Scientist: The target is a TIGR02265 family protein from Myxococcota.

Target sequence: MTAGEVQVRGIAFANLLEATRDLCGPEVAEALRGALGGAAGADVRADTLRTMGWYPVADLREAYVFLCAHVGDPELPRSIGRYGLSRHLPAYWRMFLRALSPGFILRRAGTVLRRYFLGAEVEVLEHWKGRARMRVWGLRGFDANLWADFHGAVIGALEAGGAQDVEIEARDGGQGDAHHAELAVRWREE

Starting minibinder: MPLSDANSEEQKAKDRAIAAIGAEFLRRFIERSKGKMNPVPGTNLAMLFADDEEEFEEVVAAQR

The predicted pose of the binder on its target:
Amino acid sequence: MTAGEVQVRGIAFANLLEATRDLCGPEVAEALRGALGGAAGADVRADTLRTMGWYPVADLREAYVFLCAHVGDPELPRSIGRYGLSRHLPAYWRMFLRALSPGFILRRAGTVLRRYFLGAEVEVLEHWKGRARMRVWGLRGFDANLWADFHGAVIGALEAGGAQDVEIEARDGGQGDAHHAELAVRWREE
Amino acid sequence: MPLSDANSEEQKAKDRAIAAIGAEFLRRFIERSKGKMNPVPGTNLAMLFADDEEEFEEVVAAQR
Repeated sequence: MTAGEVQVRGIAFANLLEATRDLCGPEVAEALRGALGGAAGADVRADTLRTMGWYPVADLREAYVFLCAHVGDPELPRSIGRYGLSRHLPAYWRMFLRALSPGFILRRAGTVLRRYFLGAEVEVLEHWKGRARMRVWGLRGFDANLWADFHGAVIGALEAGGAQDVEIEARDGGQGDAHHAELAVRWREE
Repeated sequence: MPLSDANSEEQKAKDRAIAAIGAEFLRRFIERSKGKMNPVPGTNLAMLFADDEEEFEEVVAAQR
């Protein structure tokens, strides 16, 4: 059914449940845990989720369909994506990440994306202080919610690296069921 | 005004060196926390800092 769609690392589901619990409360997180479909849902409920295993992205897409309908907050996927990078880290890790700069985070984006999504690629086209342009492709199976999650994740990662007032503009793709994006990213340093 | 070409070999070498430092901090973090912590933060840090895919898999596997 989802042949040709990317796969996502199992950690995405653990991140999703943890963020949902913290942002929406334990009752919502438990409802999500019960409603999760596919192999990811089965493994989550059996407490056998392989955090570095590969799961169909459809399982994550359907998780967001359920969650957004249940909570009624259209910004929730972006908030969840933004939530996850530095949560539960000791303060010295957060300080270390901030010292790396937003630029380092962006230049590692290709490695990170490929570790999260099997079949995805990214290229940073331009980078100046406080702004960058990037191209992402291969994201077959993404929908509006997964794109919002992705945009949130970029924001959260840059914030971990010290960026403020992060804005992302999808100049092409990067929304709906697009498989690709050209993104302009801006932020303030200091 | 451009700071640097994102694909320059000099910048790539600097980024690899920074990632190696982060990977070493990560290995020490996981070793001190072995068996005591939620694996989610360590796995997320490995996404950013592990030097290659073999190290990435080793780091994440060590958390369980």

Colleague: All the structures and outcomes here are computed predictions, not laboratory measurements.

Scientist: The first trial is Q11M/F49M. The binder's Gln11 rests against the target's Arg107, and Phe49 against target Trp93, Phe96, Leu97, Leu100 and Phe104. What happens?

Colleague: It ranks about level with the start, which remains the working design. Met11 still meets Arg107, while Met49 keeps only Phe96 and Phe104, perhaps enough for this oily patch.

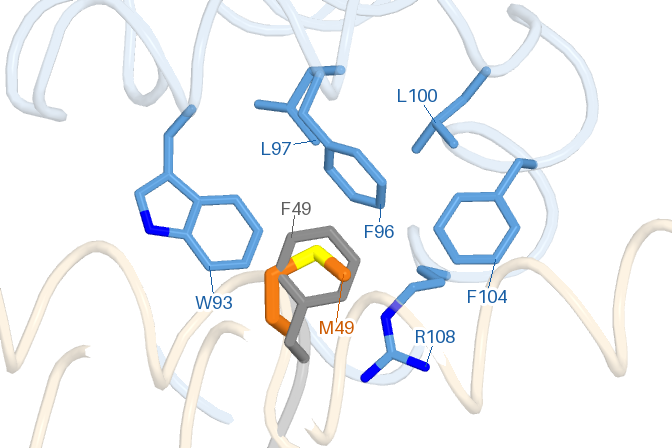
F49M beside target Trp93, Phe96 and Phe104, with the old side chain gray, the new one orange and target residues blue. Dashes in these pictures mark polar contacts in a single prediction; only those that persist from model to model count as bonds in the text.

Scientist: And D15E/F25Y? Binder Asp15 touches target Phe104 and forms a salt bridge with Arg107; Phe25 lies against target Trp93 and Phe96.

Colleague: Predicted binding is similar, so neither is kept. The binder shifts: Glu15 retains the bridge and hydrogen-bonds to target Ser101, and Tyr25 to Tyr92. Packing lost elsewhere may offset these gains.

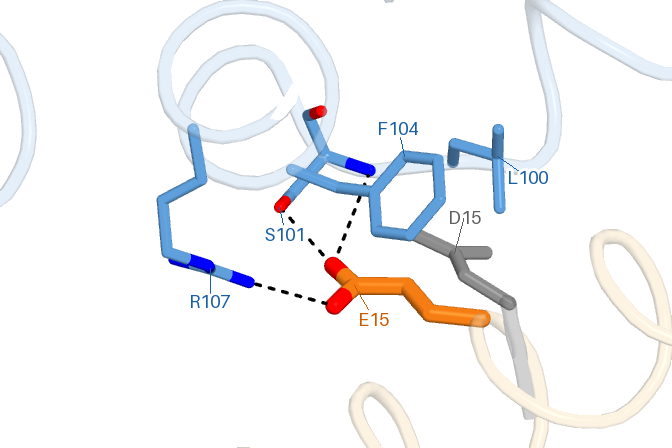
D15E near target Ser101, Phe104 and Arg107, with the old binder overlaid on the new pose.

Scientist: What about A19K? Binder Ala19 only grazes target Phe104 and Arg108.

Colleague: It ranks much the same and is dropped. Lysine reaches both, but its positive charge near Arg108 may cancel the benefit.

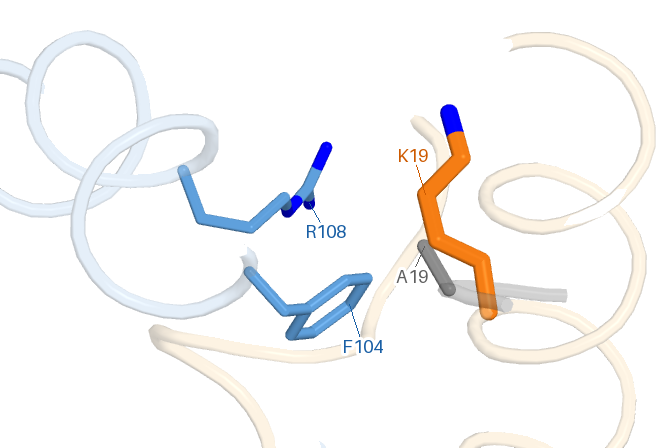
A19K beside target Phe104 and Arg108.

Scientist: In R32H/E53A, binder Arg32 brushes target Tyr92, and Glu53 has a salt bridge to target Arg115.

Colleague: The ranking hardly moves, and the working design stands. Neither replacement holds a steady target contact, so that bridge seems dispensable here.

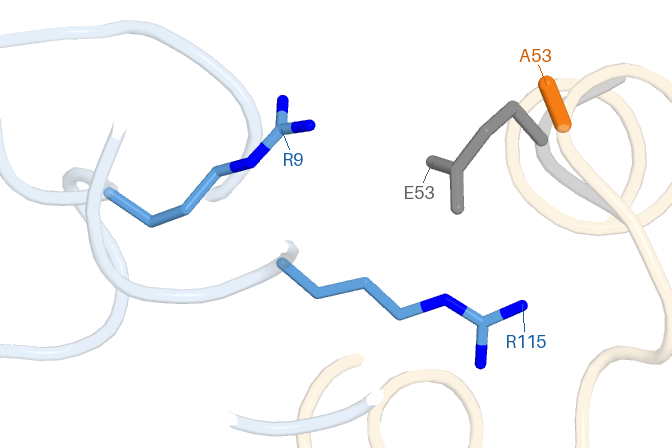
E53A with target Arg9 and Arg115.

Scientist: How does F49M do alone, replacing that ring in the target's hydrophobic patch?

Colleague: It scores about level and isn't kept. The pose moves and Met49 touches only target Trp93; the contacts don't explain why that costs so little.

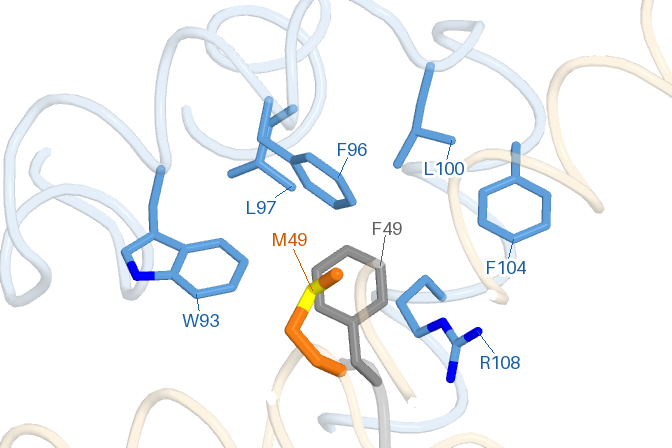
F49M with target Trp93, Phe96, Leu97, Leu100 and Phe104.

Scientist: Take F29Y/V40A/D52H. Binder Phe29 sits against target Pro90 and Trp93, Val40 against Ile11, and Asp52 just reaches Arg115.

Colleague: This is predicted to bind more weakly and is discarded. Its placement is too uncertain to read contacts from. Losing hydrophobic bulk at 40 could matter, but no change is isolated.

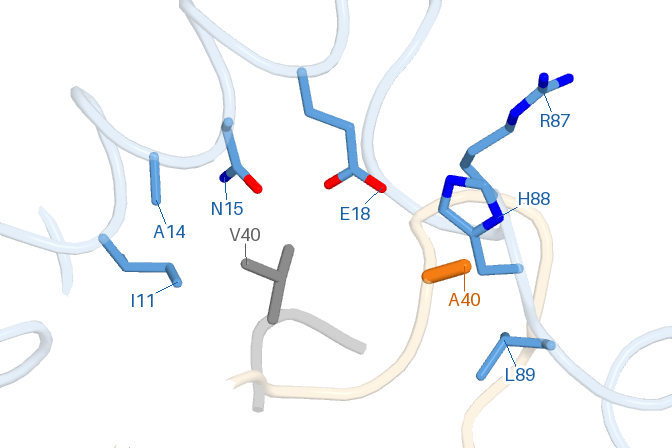
V40A near target Ile11, Ala14 and Asn15, with the variant overlaid on the earlier pose.

Scientist: What of N44Y? Asn44, in the binder's second helix, hydrogen-bonds to target Asn15.

Colleague: It is predicted to bind far more tightly and becomes the working design. Tyr44 nestles against target Asn15, Leu85 and Tyr116, and hydrogen-bonds to Tyr116. The ring probably fills space asparagine leaves empty while still offering a polar tip. Binder Val40 and Leu45 gain packing too.

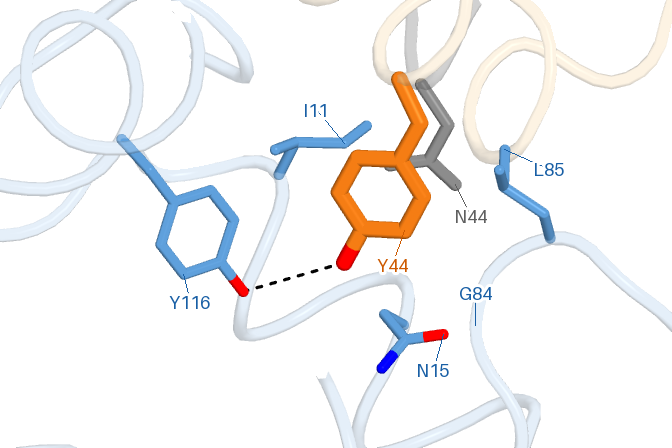
N44Y among target Asn15, Leu85 and Tyr116.

Scientist: And F25M? Binder Phe25 now touches target Tyr92, Trp93 and Phe96.

Colleague: Predicted binding is essentially unchanged, so it isn't adopted. Methionine meets the same rings, suggesting a flexible hydrophobic chain serves equally well.

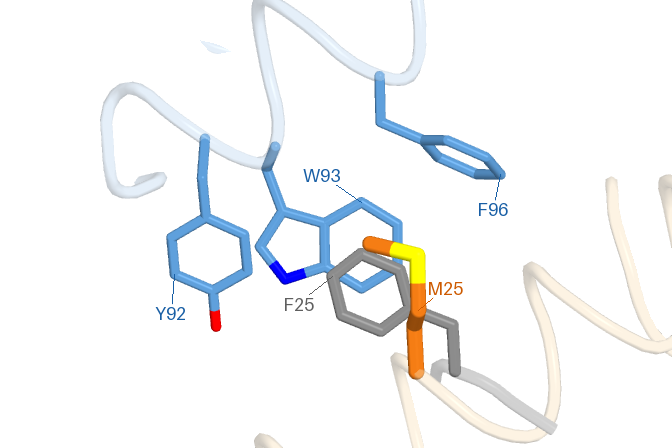
F25M against target Tyr92, Trp93 and Phe96.

Scientist: Then consider F25M/A50S/E57R. Besides Phe25 on those rings, binder Ala50 has backbone hydrogen bonds to target Arg108 and Arg115, and Glu57 skims target Met52.

Colleague: That ranks better, and all three enter the working design. Met25 and Ser50 preserve the old contacts. Arg57 leans on Met52, despite the like charge of target Arg9 nearby, and binder Glu53 switches its bridge from Arg115 to Arg9. Since F25M alone is neutral, the other changes probably contribute, but their shares are unknown.

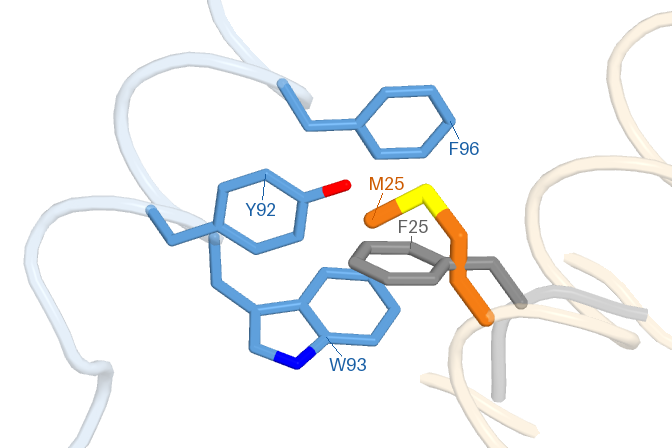
F25M with target Tyr92, Trp93 and Phe96.

Scientist: What does D15E/L45D do? Binder Asp15 contacts target Phe104 and Arg107; Leu45 sits among target Leu85, Leu89, Trp93 and Leu97.

Colleague: It is expected to be a much weaker binder and is rejected. No reliable pose emerges. Burying a charge among oily residues is the likely cause, since Glu15 is tolerated alongside F25Y, though L45D isn't tested alone.

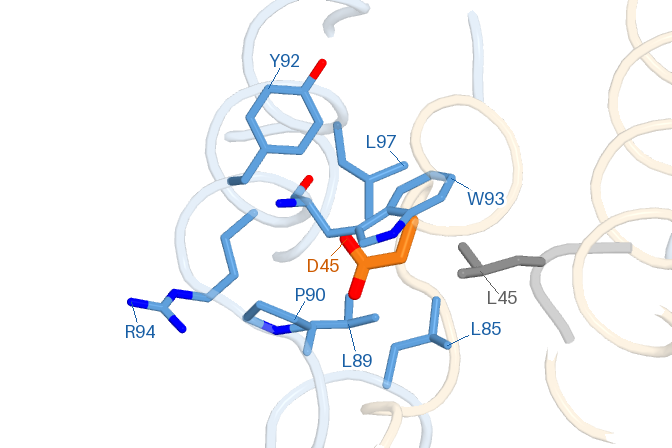
L45D near target Leu85, Leu89, Trp93 and Leu97, with the variant overlaid on the earlier pose.

Scientist: How about P2A/A6L/L45I? Binder Pro2 rests on target Trp128, Ala6 on Arg107, and Leu45 in that same pocket.

Colleague: It scores far below the working design, which stays. Ala2 nearly loses Trp128, Leu6 meets target His127, and Ile45 loses Leu85 and Leu97. Isoleucine branches closer to the backbone and may fit poorly, but the other changes could share the blame.

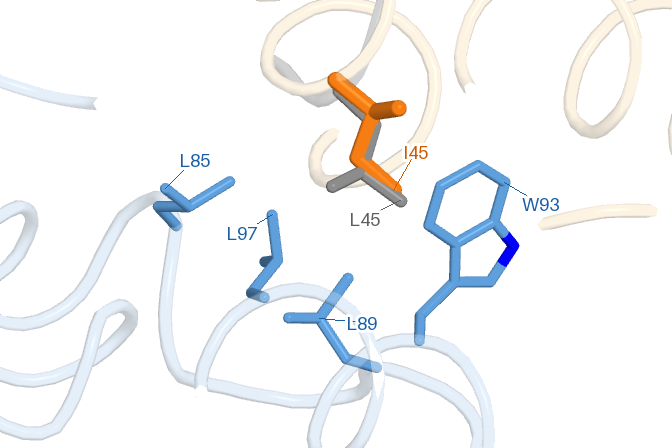
L45I with target Leu85, Leu89, Trp93 and Leu97.

Scientist: In P41S/D51E, binder Pro41 lies against target Leu89, and Asp51 has only glancing contact with Arg115.

Colleague: The pair is predicted to strengthen binding and is carried forward. Ser41 hydrogen-bonds to the target's Leu85 backbone, which proline cannot do, and binder Met37 and Val40 gain packing. Glu51 remains peripheral, so serine is the likelier contributor, though that is an inference.

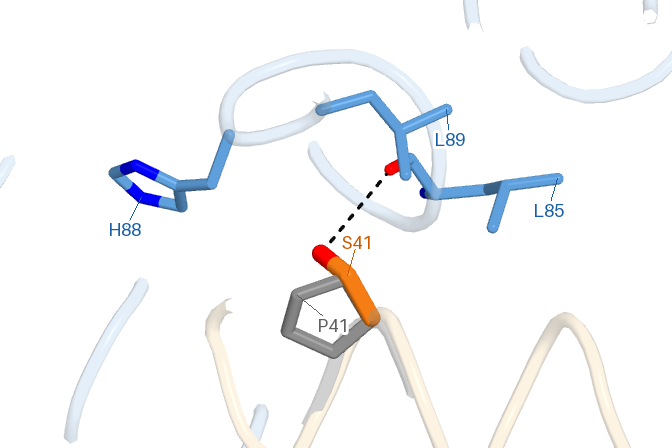
P41S near target Leu85, His88 and Leu89.

Scientist: And E53Q? Binder Glu53 pairs with target Arg9.

Colleague: It ranks worse, so glutamate stays. Gln53 loses the bridge, and binder Arg57 slips off target Met52. Unlike in the E53A trial, Arg57 now sits near Arg9, so the acid may be needed to balance their charges.

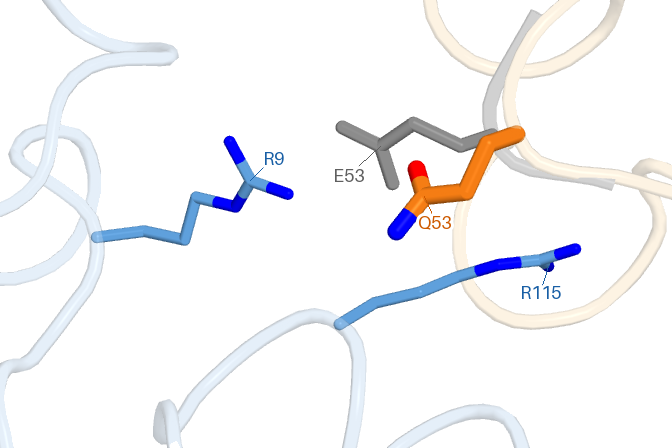
E53Q with target Arg9 and Arg115.

Scientist: What about N7D? Binder Asn7 hydrogen-bonds to the backbone of target Val124.

Colleague: It scores about the same and is set aside. Asp7 has no lasting target contact, suggesting that bond adds little.

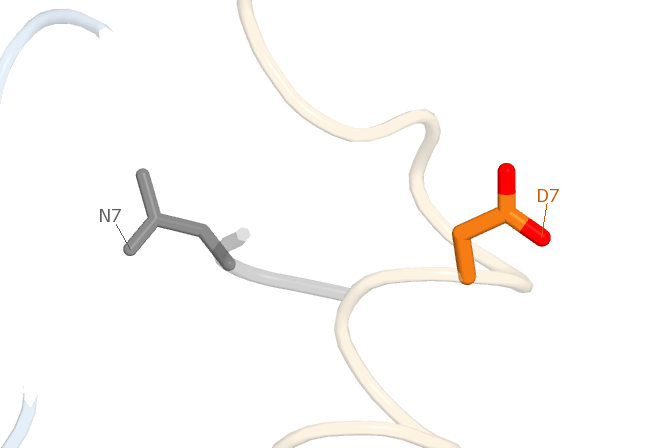
N7D, with the old binder overlaid on the new pose and no target residue near enough to draw.

Scientist: With M25W/E51K, binder Met25 touches target Tyr92, Trp93 and Phe96, while Glu51 grazes Arg115.

Colleague: The ranking is similar, and neither is retained. Trp25 keeps Trp93 and Phe96, and Lys51 stays marginal, which may be why reversing its charge seems harmless.

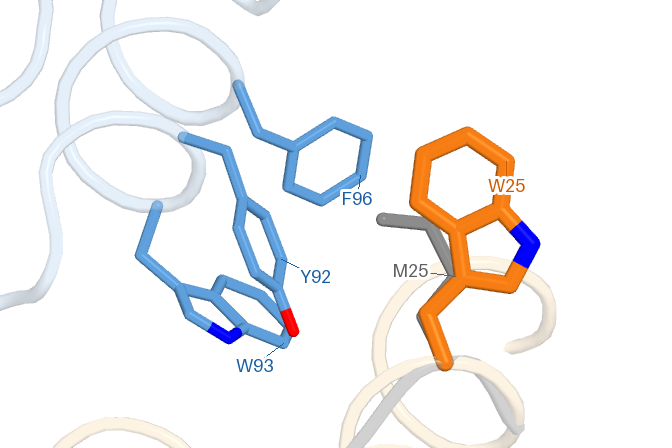
M25W beside target Tyr92, Trp93 and Phe96.

Scientist: And Q11L/D15E? Binder Gln11 rests on target Arg107; Asp15 bridges to it and touches Phe104.

Colleague: This is predicted to weaken binding and is dropped. Leu11 and Glu15 keep those partners, so the contacts offer no clear explanation.

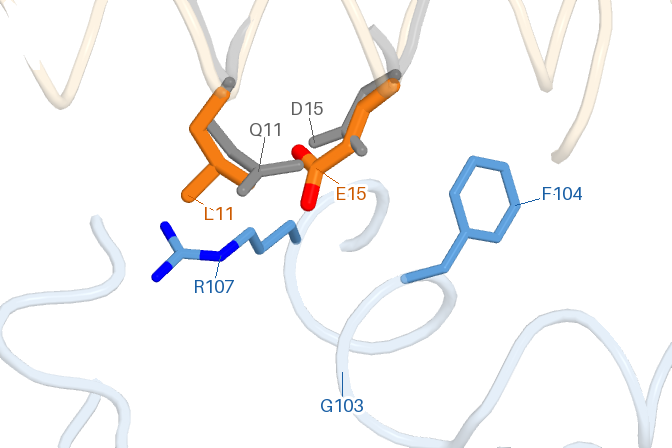
Q11L/D15E near target Phe104 and Arg107.

Scientist: Which design is best overall?

Colleague: The one carrying F25M/P41S/N44Y/A50S/D51E/E57R, which ranks far better than the start and has a confidently predicted interface.

Its sequence is: MPLSDANSEEQKAKDRAIAAIGAEMLRRFIERSKGKMNPVSGTYLAMLFSEDEEEFREVVAAQR

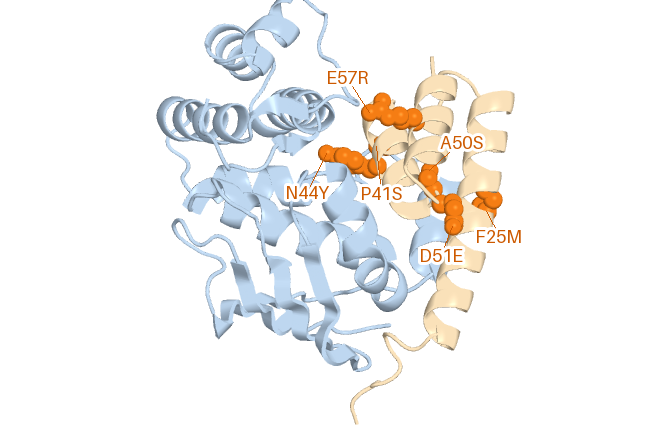
The final complex, with the target pale blue, the binder pale orange and the changed side chains as orange spheres.

Scientist: So what does this target want?

Colleague: The predictions favor a hydrophobic center on the binder's second helix. Tyr44, packing and hydrogen-bonding against target Tyr116, has the clearest support. Leu45 fills the pocket by target Leu85 and Leu97, and Phe49 covers Trp93 through Phe104, although methionine is tolerated there. Binder position 25 accepts various large hydrophobic side chains.

Around that center, they favor Val40 against target Ile11, probably serine at 41 to reach the Leu85 backbone, and an acid at 53 facing target Arg9 when binder Arg57 is present. Avoid neutralizing that acid, and be wary of charge or a different shape at 45, though that warning comes from combined changes.